How can a small protein grip a surface where greasy side chains lie among charged ones and exposed backbone? Covering the nonpolar parts is rewarding, but any polar group buried along the way needs a partner to replace the water it loses. The target here is a RES domain-containing protein from Chamaesiphon, possibly a single domain of it, and the binder is a 74-residue minibinder.

Target sequence: MIWRICEATFAESAFSGEGARIVGGRWNSKGKRMVYTAEHLSLAILEVFVHLNVPTGERDFFVAIKAEISDDLEIEYMNVDRLPTDWCLSSSKSSLQSLGDEWIDSGRTPILAVPSAIVPQEFNYLINPLHPQFDVLIIHQAQSFNFDARMWK

Starting binder: MRIYLNEEDYDEEEQKEIPKDLREYIEKATGRRIKKVISEKKIIDGKDRLELTFIFDDESEEAKPVRRVFPDAF

Here is the predicted structure of the unmutated complex.
């Protein structure tokens, strides 16, 4: 199981990679489609929350989407030893984008597991939405999600 | 609708005029037409952000700002 949290407005396109294509992400340059998910719902919550600083009312604008990785989906794992020492810092963003872009362009696997910059012992799962095996991924109906009010302190 | 981007990812021209594909993505996702976009530089949590305020032609004055790094990516 993997998890993605996004604003409800973008729920229908949450697994299209379109947002990442338009503005880029940690592991992709602008122009590359990539879907960012976390191995745990709690990790997905942390990944989204660290970019938020808006009051309690904002919890009503999010959905959580669960997806199932069947045994048929191949997962490639990023070798942590190949990452720059400071890979968690914004100064390494172009190096990470080059690694993710190479993986996307290669088309060799539908999924790349990368360490989380917030919880490096856990994985975020990058999905190539243009890979032939993408359609094997089972994406569940989006569910309304609210951050716990105590998180906003 | 308000969206916050990392200012450093956009040059001065892009900060003054939002990219066409971002406008199209917002319109597709909302089902609404954008009437006006207001772009402002902001410092939020010690970081330079580009605040984009989208005003739709059906005009909703009750829209609340939502701060995030777009896209919803890690």
């Amino acid at each position: 199981m993997i998890w993605r949290i996004c604003e409800a407005t973008f729920a229908e396109s949450a697994f299209s990679g379109e947002g990442a294509r338009i503005v880029g992400g940690r592991w992709n340059s602008k122009g590359k489609r990539m879907v960012y998910t976390a191995e745990h719902l709690s990790l997905a919550i942390l990944e989204v929350f660290v970019h938020l600083n808006v009051p309690t009312g904002e919890r009503d604008f999010f959905v959580a989407i669960k997806a199932e990785i069947s045994d048929d989906l191949e997962i490639e794992y990023m070798n942590v030893d190949r990452l720059p020492t400071d890979w968690c810092l914004s100064s390494s963003k172009s190096s990470l984008q080059s690694l993710g872009d190479e993986w996307i362009d290669s088309g060799r696997t539908p999924i790349l597991a990368v360490p989380s910059a917030i919880v490096p012992q856990e994985f975020n799962y990058l999905i190539n939405p243009l890979h032939p095996q993408f359609d094997v991924l089972i994406i569940h109906q989006a569910q309304s999600f609210n951050f716990d009010a105590r998180m906003w302190k | 609708m308000r969206i916050y981007l990392n200012e450093e990812d956009y040059d001065e021209e892009e900060q003054k005029e939002i990219p066409k594909d971002l406008r199209e993505y917002i319109e597709k996702a909302t089902g609404r037409r954008i009437k006006k976009v207001i772009s402002e530089k902001k410092i939020i949590d010690g970081k330079d952000r580009l605040e984009l305020t989208f005003i739709f032609d059906d005009e909703s004055e009750e829209a609340k700002p939502v701060r995030r790094v777009f896209p919803d990516a890690f």

Every structure and every effect on binding described here is computed rather than measured. Each trial makes one substitution in the current lead, the best design so far, and is judged against it. A substitution is carried forward only where stated.

## Trial 1: position 25

Problem: What does p.Tyr25Phe, in the binder's second helix, do to predicted affinity?

Solution: Affinity is expected to stay about the same. Tyrosine lies against the target's Phe10, Ser13, Glu18 and Ile22 and hydrogen-bonds to Ser13. Phenylalanine, lacking the hydroxyl, loses Ser13 but keeps the others and adds Gly19. The hydrogen bond appears dispensable.

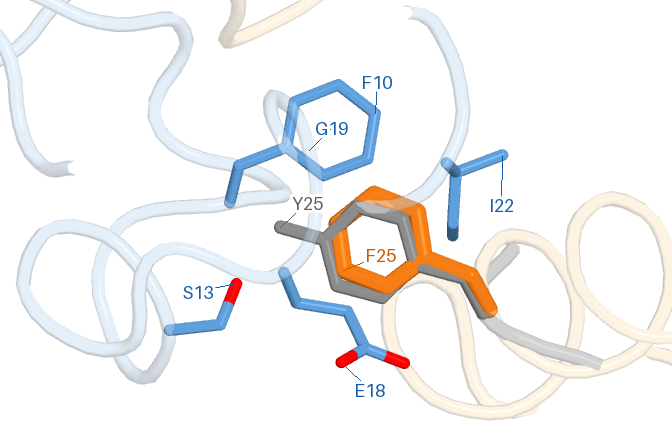
Binder p.Tyr25Phe beside target Phe10, Ser13 and Ile22, with the old side chain gray, the new one orange and target residues blue. Only one of the repeated predictions is pictured each time, with dashes for its possible hydrogen bonds; only those that persist from model to model count as bonds in the text.

## Trial 2: position 25

Problem: How does a small amide fare at the same position, in p.Tyr25Asn?

Solution: This variant is far less likely to bind, by the model. No reliable pose emerges, so its contacts are unknown. Asparagine is presumably too short and polar to cover the target's Phe10 and Ile22 as the ring does.

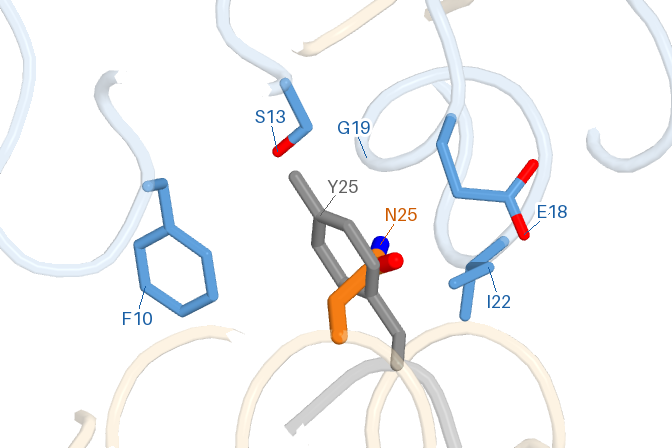
Binder p.Tyr25Asn, laid onto the earlier pose, near target Phe10, Ser13 and Ile22.

## Trial 3: position 72

Problem: What follows from p.Asp72Leu, which removes a charge from the binder's C-terminal tail?

Solution: The change is computed to be roughly neutral. Aspartate makes a backbone hydrogen bond to the target's Arg4, whereas leucine settles against target Phe10, Gly19 and Val23. The pose shifts, and binder Phe70 loses Gly19, so new contacts may merely offset old ones.

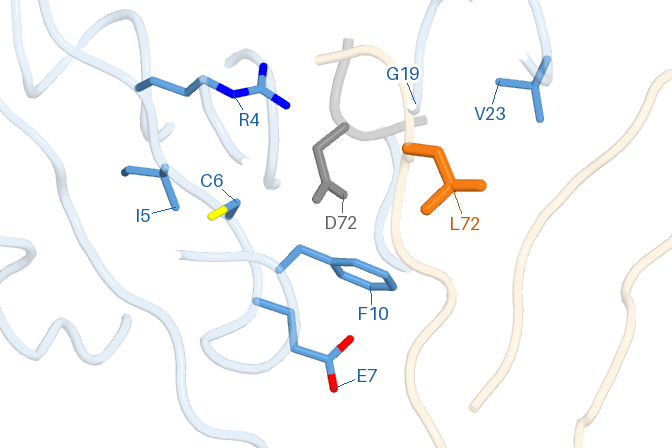
Binder p.Asp72Leu with target Arg4, Phe10, Gly19 and Val23.

## Trial 4: position 68

Problem: Also in the tail, p.Arg68Val trades a long cation for a short, branched side chain. What is the effect?

Solution: It is expected to enhance affinity, and the variant becomes the current lead. Arginine touches the target's Glu7 and forms a salt bridge with it; valine keeps only the touch. The contacts do not explain the gain, though an exposed salt bridge can be worth little and valine may steady the tail.

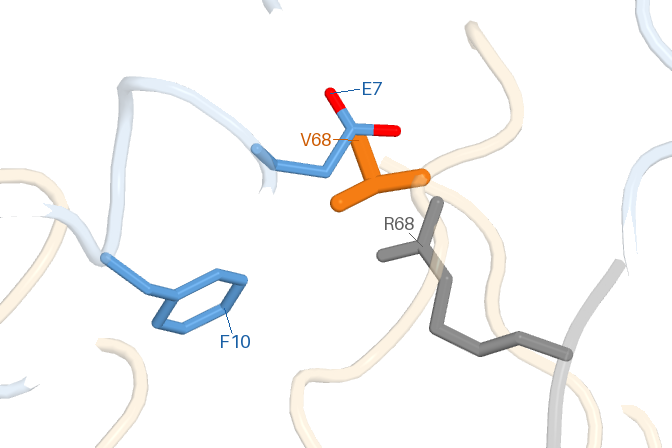
Binder p.Arg68Val near target Glu7 and Phe10, with the old binder laid onto the new pose.

## Trial 5: position 29

Problem: Does p.Ala29Glu, in the binder's second helix, help or hurt?

Solution: It is expected to hurt badly. Alanine rests on the target's Phe10, and glutamate keeps that contact while adding a hydrogen bond to target Ser13. That bond may be poor compensation for stripping water from a carboxylate beside an aromatic ring.

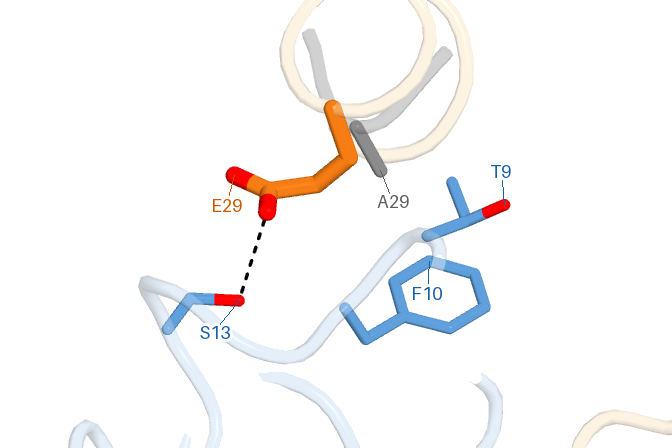
Binder p.Ala29Glu with target Thr9, Phe10 and Ser13.

## Trial 6: position 5

Problem: What happens when p.Leu5Tyr places an aromatic ring on the binder's first strand?

Solution: The result is expected to be a much weaker binder. Leucine meets the target's Val23, but tyrosine leaves it and only grazes target Lys30. Binder Asp9 also loses its backbone hydrogen bond to Lys30. The ring probably fits poorly in leucine's space.

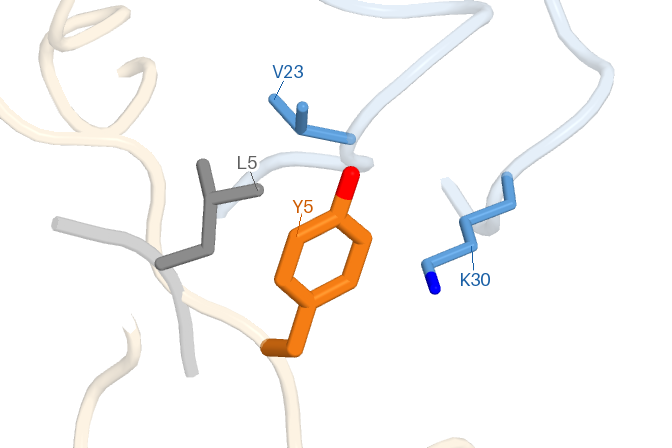
Binder p.Leu5Tyr with target Val23 and Lys30.

## Trial 7: position 25

Problem: Can a long, positive side chain stand in for the helix's tyrosine, as in p.Tyr25Lys?

Solution: The substitution is expected to reduce affinity sharply, and the model cannot place the binder with confidence. Although the target's Glu18 offers an opposite charge, a flexible lysine seems a poor replacement for a flat ring over target Phe10 and Ile22.

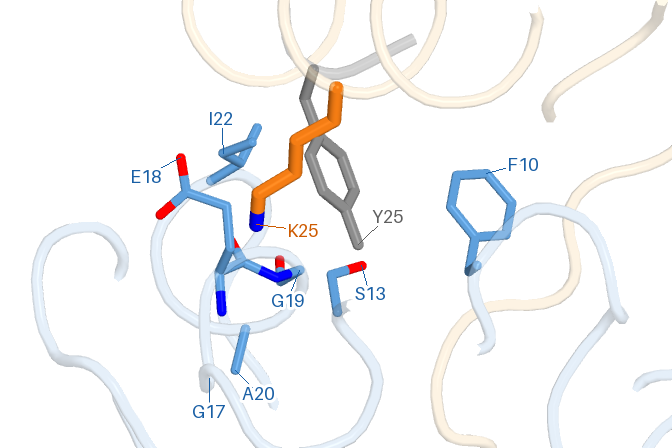
Binder p.Tyr25Lys, laid onto the earlier pose, near target Phe10, Glu18 and Ile22.

## Trial 8: position 25

Problem: How does an aliphatic side chain compare, in p.Tyr25Leu?

Solution: Leucine is computed to be unfavorable, though less severely than asparagine or lysine. It retains the target's Phe10, Glu18 and Ile22 and loses Ser13. Since phenylalanine also gives up Ser13 without penalty, the missing aromatic face is the likelier cause.

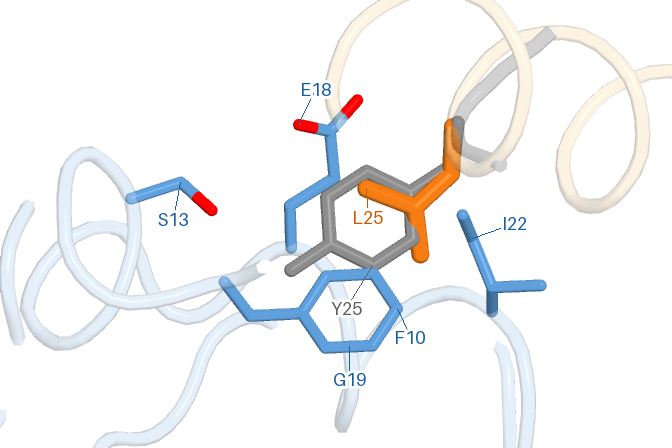
Binder p.Tyr25Leu with target Phe10, Glu18 and Ile22.

## Trial 9: position 26

Problem: What does p.Ile26Trp do at the next position along the binder's helix?

Solution: By the model, binding becomes far less likely. Isoleucine contacts the target's Phe10, while the tryptophan variant has no dependable pose. The large indole may crowd that contact or disturb the binder's own core.

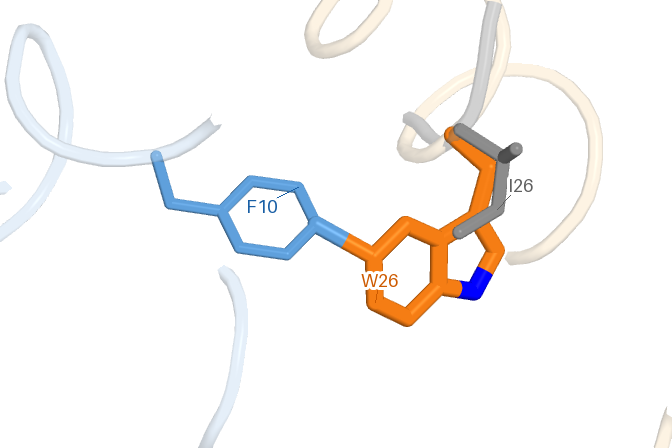
Binder p.Ile26Trp with target Phe10.

## Trial 10: position 10

Problem: How does p.Tyr10Gln, in the loop after the binder's first strand, affect the prediction?

Solution: It is computed to be strongly unfavorable. Tyrosine only brushes the target's Ile22, Val23 and Lys30, and glutamine makes no lasting contact. So small a loss hardly explains the result; the ring may instead support the binder's own structure.

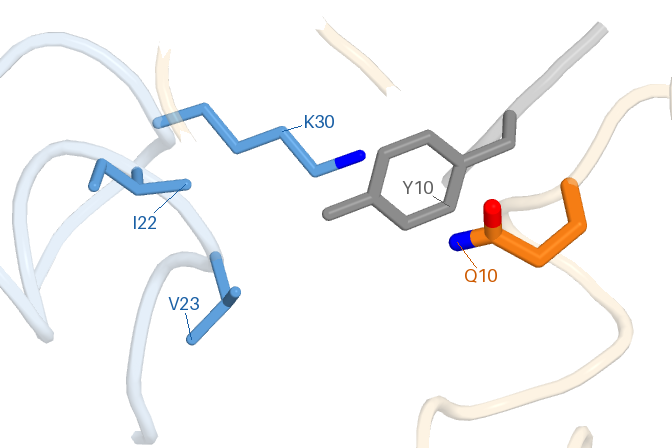
Binder p.Tyr10Gln with target Ile22, Val23 and Lys30.

## Trial 11: position 26

Problem: What is the effect of putting a charge into the binder's second helix with p.Ile26Arg?

Solution: A large reduction in affinity is expected. Where isoleucine sits against the target's Phe10, arginine yields no trustworthy complex to inspect. Together with the tryptophan result, this suggests a position that needs a compact nonpolar residue.

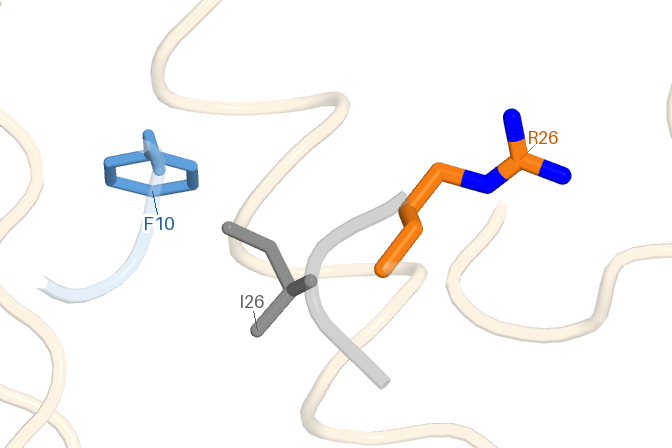
Binder p.Ile26Arg, laid onto the earlier pose, near target Phe10.

## Trial 12: position 10

Problem: What if this loop position has no side chain, as in p.Tyr10Gly?

Solution: This is expected to hurt greatly. Tyrosine's light contacts with target Ile22, Val23 and Lys30 vanish, as does the backbone hydrogen bond from binder Asp9 to Lys30. As with glutamine, the loop may lose the bracing that the ring provides.

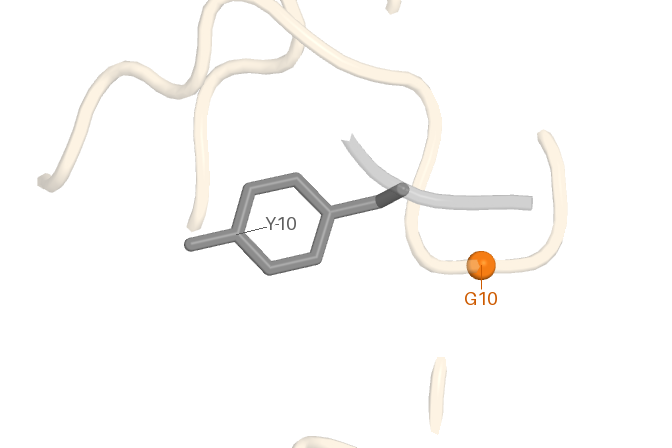
Binder p.Tyr10Gly, with the old binder laid onto the new pose and no target residue close enough to draw.

## Trial 13: position 70

Problem: In the binder's tail, p.Phe70Met replaces a ring with a flexible thioether. How does it fare?

Solution: The variant is about as likely to bind as the current lead, by the model. Phenylalanine nestles against the target's Phe10, Gly19 and Val23, while methionine just skims target His51. Gains elsewhere, including a salt bridge from binder Asp9 to target Lys93, may compensate.

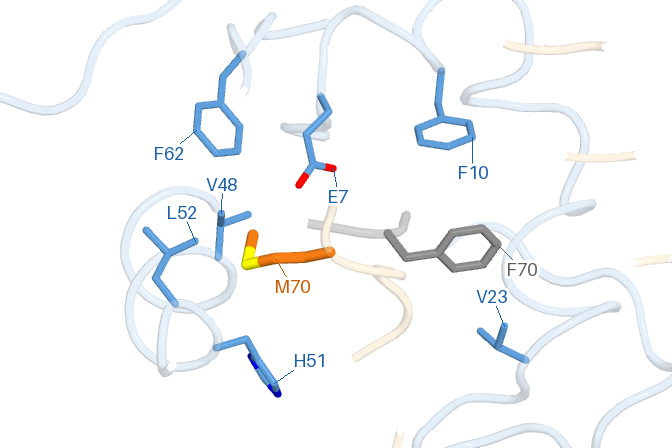
Binder p.Phe70Met with target Phe10, Val23 and His51.

## Trial 14: position 5

Problem: What does an acidic residue do on the binder's first strand, in p.Leu5Asp?

Solution: It is expected to make a far weaker binder. Aspartate keeps leucine's contact with the target's Val23 and adds a salt bridge to target Lys30. However, the pose shifts, and binder Asp9 exchanges its backbone hydrogen bond to Lys30 for a salt bridge. Both variants at this position lose that hydrogen bond, suggesting that leucine holds the region in register.

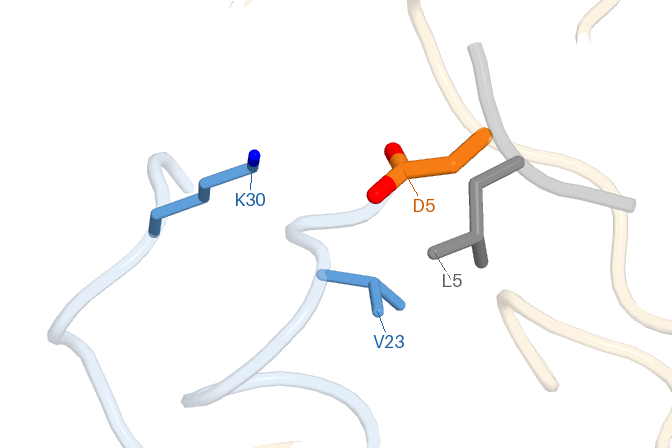
Binder p.Leu5Asp with target Val23 and Lys30.

## Trial 15: position 73

Problem: How does p.Ala73Asn, an amide near the tip of the binder's tail, change things?

Solution: It is computed to be favorable and joins Val68 in the current lead. Alanine touches the target's Gly25 and Tyr36. Asparagine keeps Tyr36, reaches target Ala20 and hydrogen-bonds to the backbone of target Gly24, while its own backbone bonds to that of target Arg26. The amide probably suits this glycine-rich loop because the main chain is exposed there.

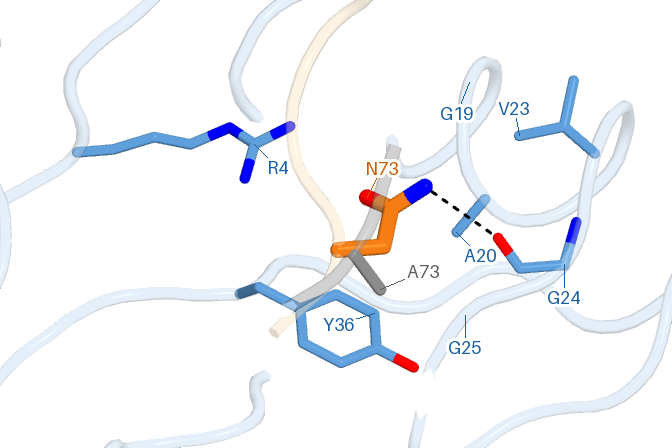
Binder p.Ala73Asn with target Ala20, Gly24, Gly25 and Tyr36.

## Trial 16: position 44

Problem: Does shortening a side chain on the binder's second strand, by p.Ile44Val, matter?

Solution: Little change in affinity is expected. Isoleucine reaches the target's Asn53, and valine, one carbon smaller, has no persistent target contact. That interaction seems to contribute little.

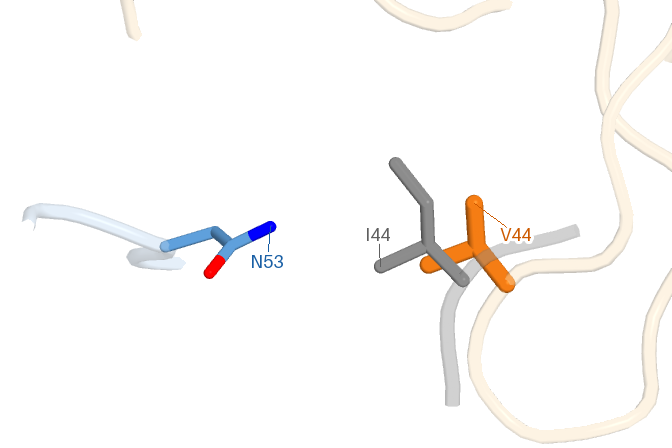
Binder p.Ile44Val with target Asn53.

## Trial 17: position 72

Problem: With Val68 and Asn73 present in the binder, what does p.Asp72Ile do?

Solution: It is expected to help, and it is carried forward. Aspartate has a backbone hydrogen bond to the target's Arg4 and both touches and hydrogen-bonds to target His51. Isoleucine gives up those bonds and lies against target Val48 and His51, while binder Arg67 gains a salt bridge to target Asp60. Greasiness alone may not be the reason, since leucine went to a different patch without benefit. Either isoleucine's shape or the altered tail could account for the difference.

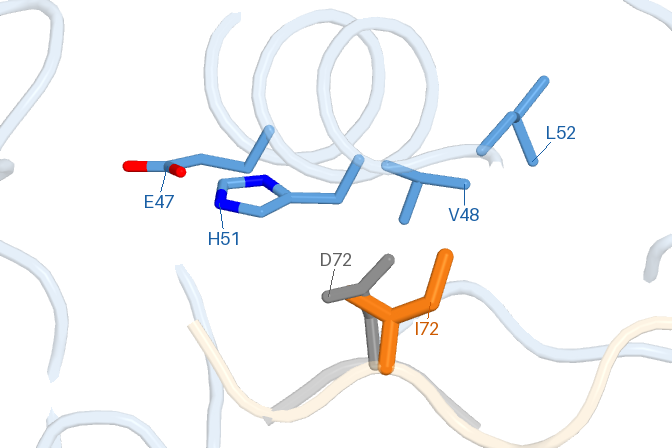
Binder p.Asp72Ile with target Glu47, Val48, His51 and Leu52.

## Trial 18: position 70

Problem: How does a polar ring perform in the binder's tail, with p.Phe70His?

Solution: Affinity is expected to fall steeply. Histidine leaves phenylalanine's place by target Phe10, Gly19 and Val23 for target Leu52 and Val54, with a backbone hydrogen bond to target Glu7. Binder Tyr25 also loses its bond to target Ser13. Methionine vacates the same patch harmlessly, so histidine's polarity or the accompanying rearrangement is the likelier cause.

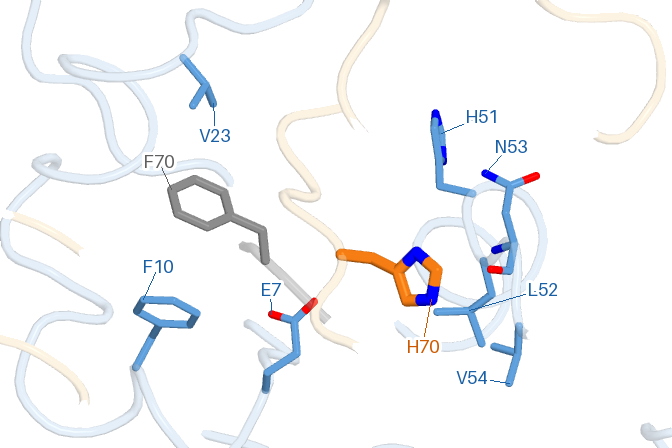
Binder p.Phe70His with target Glu7, Phe10, Leu52 and Val54.

## The resulting design

The best design combines p.Arg68Val, p.Asp72Ile and p.Ala73Asn. It has a confidently modelled interface and is expected to be a much stronger binder than the starting design.

Final binder: MRIYLNEEDYDEEEQKEIPKDLREYIEKATGRRIKKVISEKKIIDGKDRLELTFIFDDESEEAKPVRVVFPINF

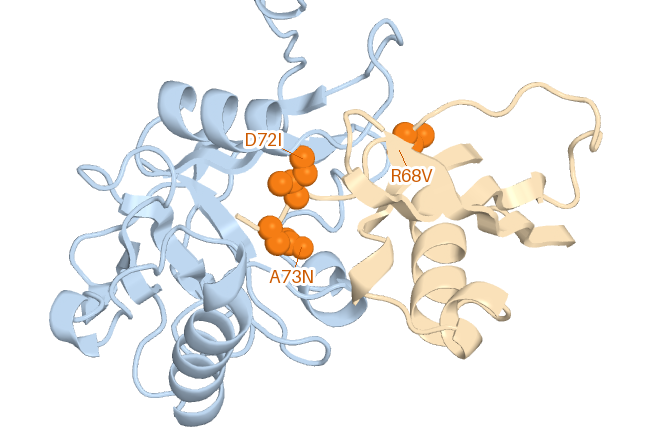
The final complex, with the target pale blue, the binder pale orange and side chains that differ from the start as orange spheres.

## What this target wants

The predictions favor nonpolar cover for the target's Phe10, Ile22 and Val23. On the binder, that means an aromatic ring at position 25, compact Ile26 and Ala29, and leucine at position 5. Tyr10 is also favored, despite its slight contact.

In the binder's tail, the model prefers valine at 68, phenylalanine or methionine at 70, isoleucine at 72 against target Val48 and His51, and asparagine at 73 to bond with the target's loop backbone. Binder Phe74 contacts target Arg26, Thr37, Ala38, Glu47 and Asn124, but is untested.

The predictions argue against charge at binder positions 5, 25, 26 and 29, large rings at 5 and 26, small polar residues at 25, and histidine at 70. On this surface, an added hydrogen bond or salt bridge is not expected to make up for disturbed nonpolar packing.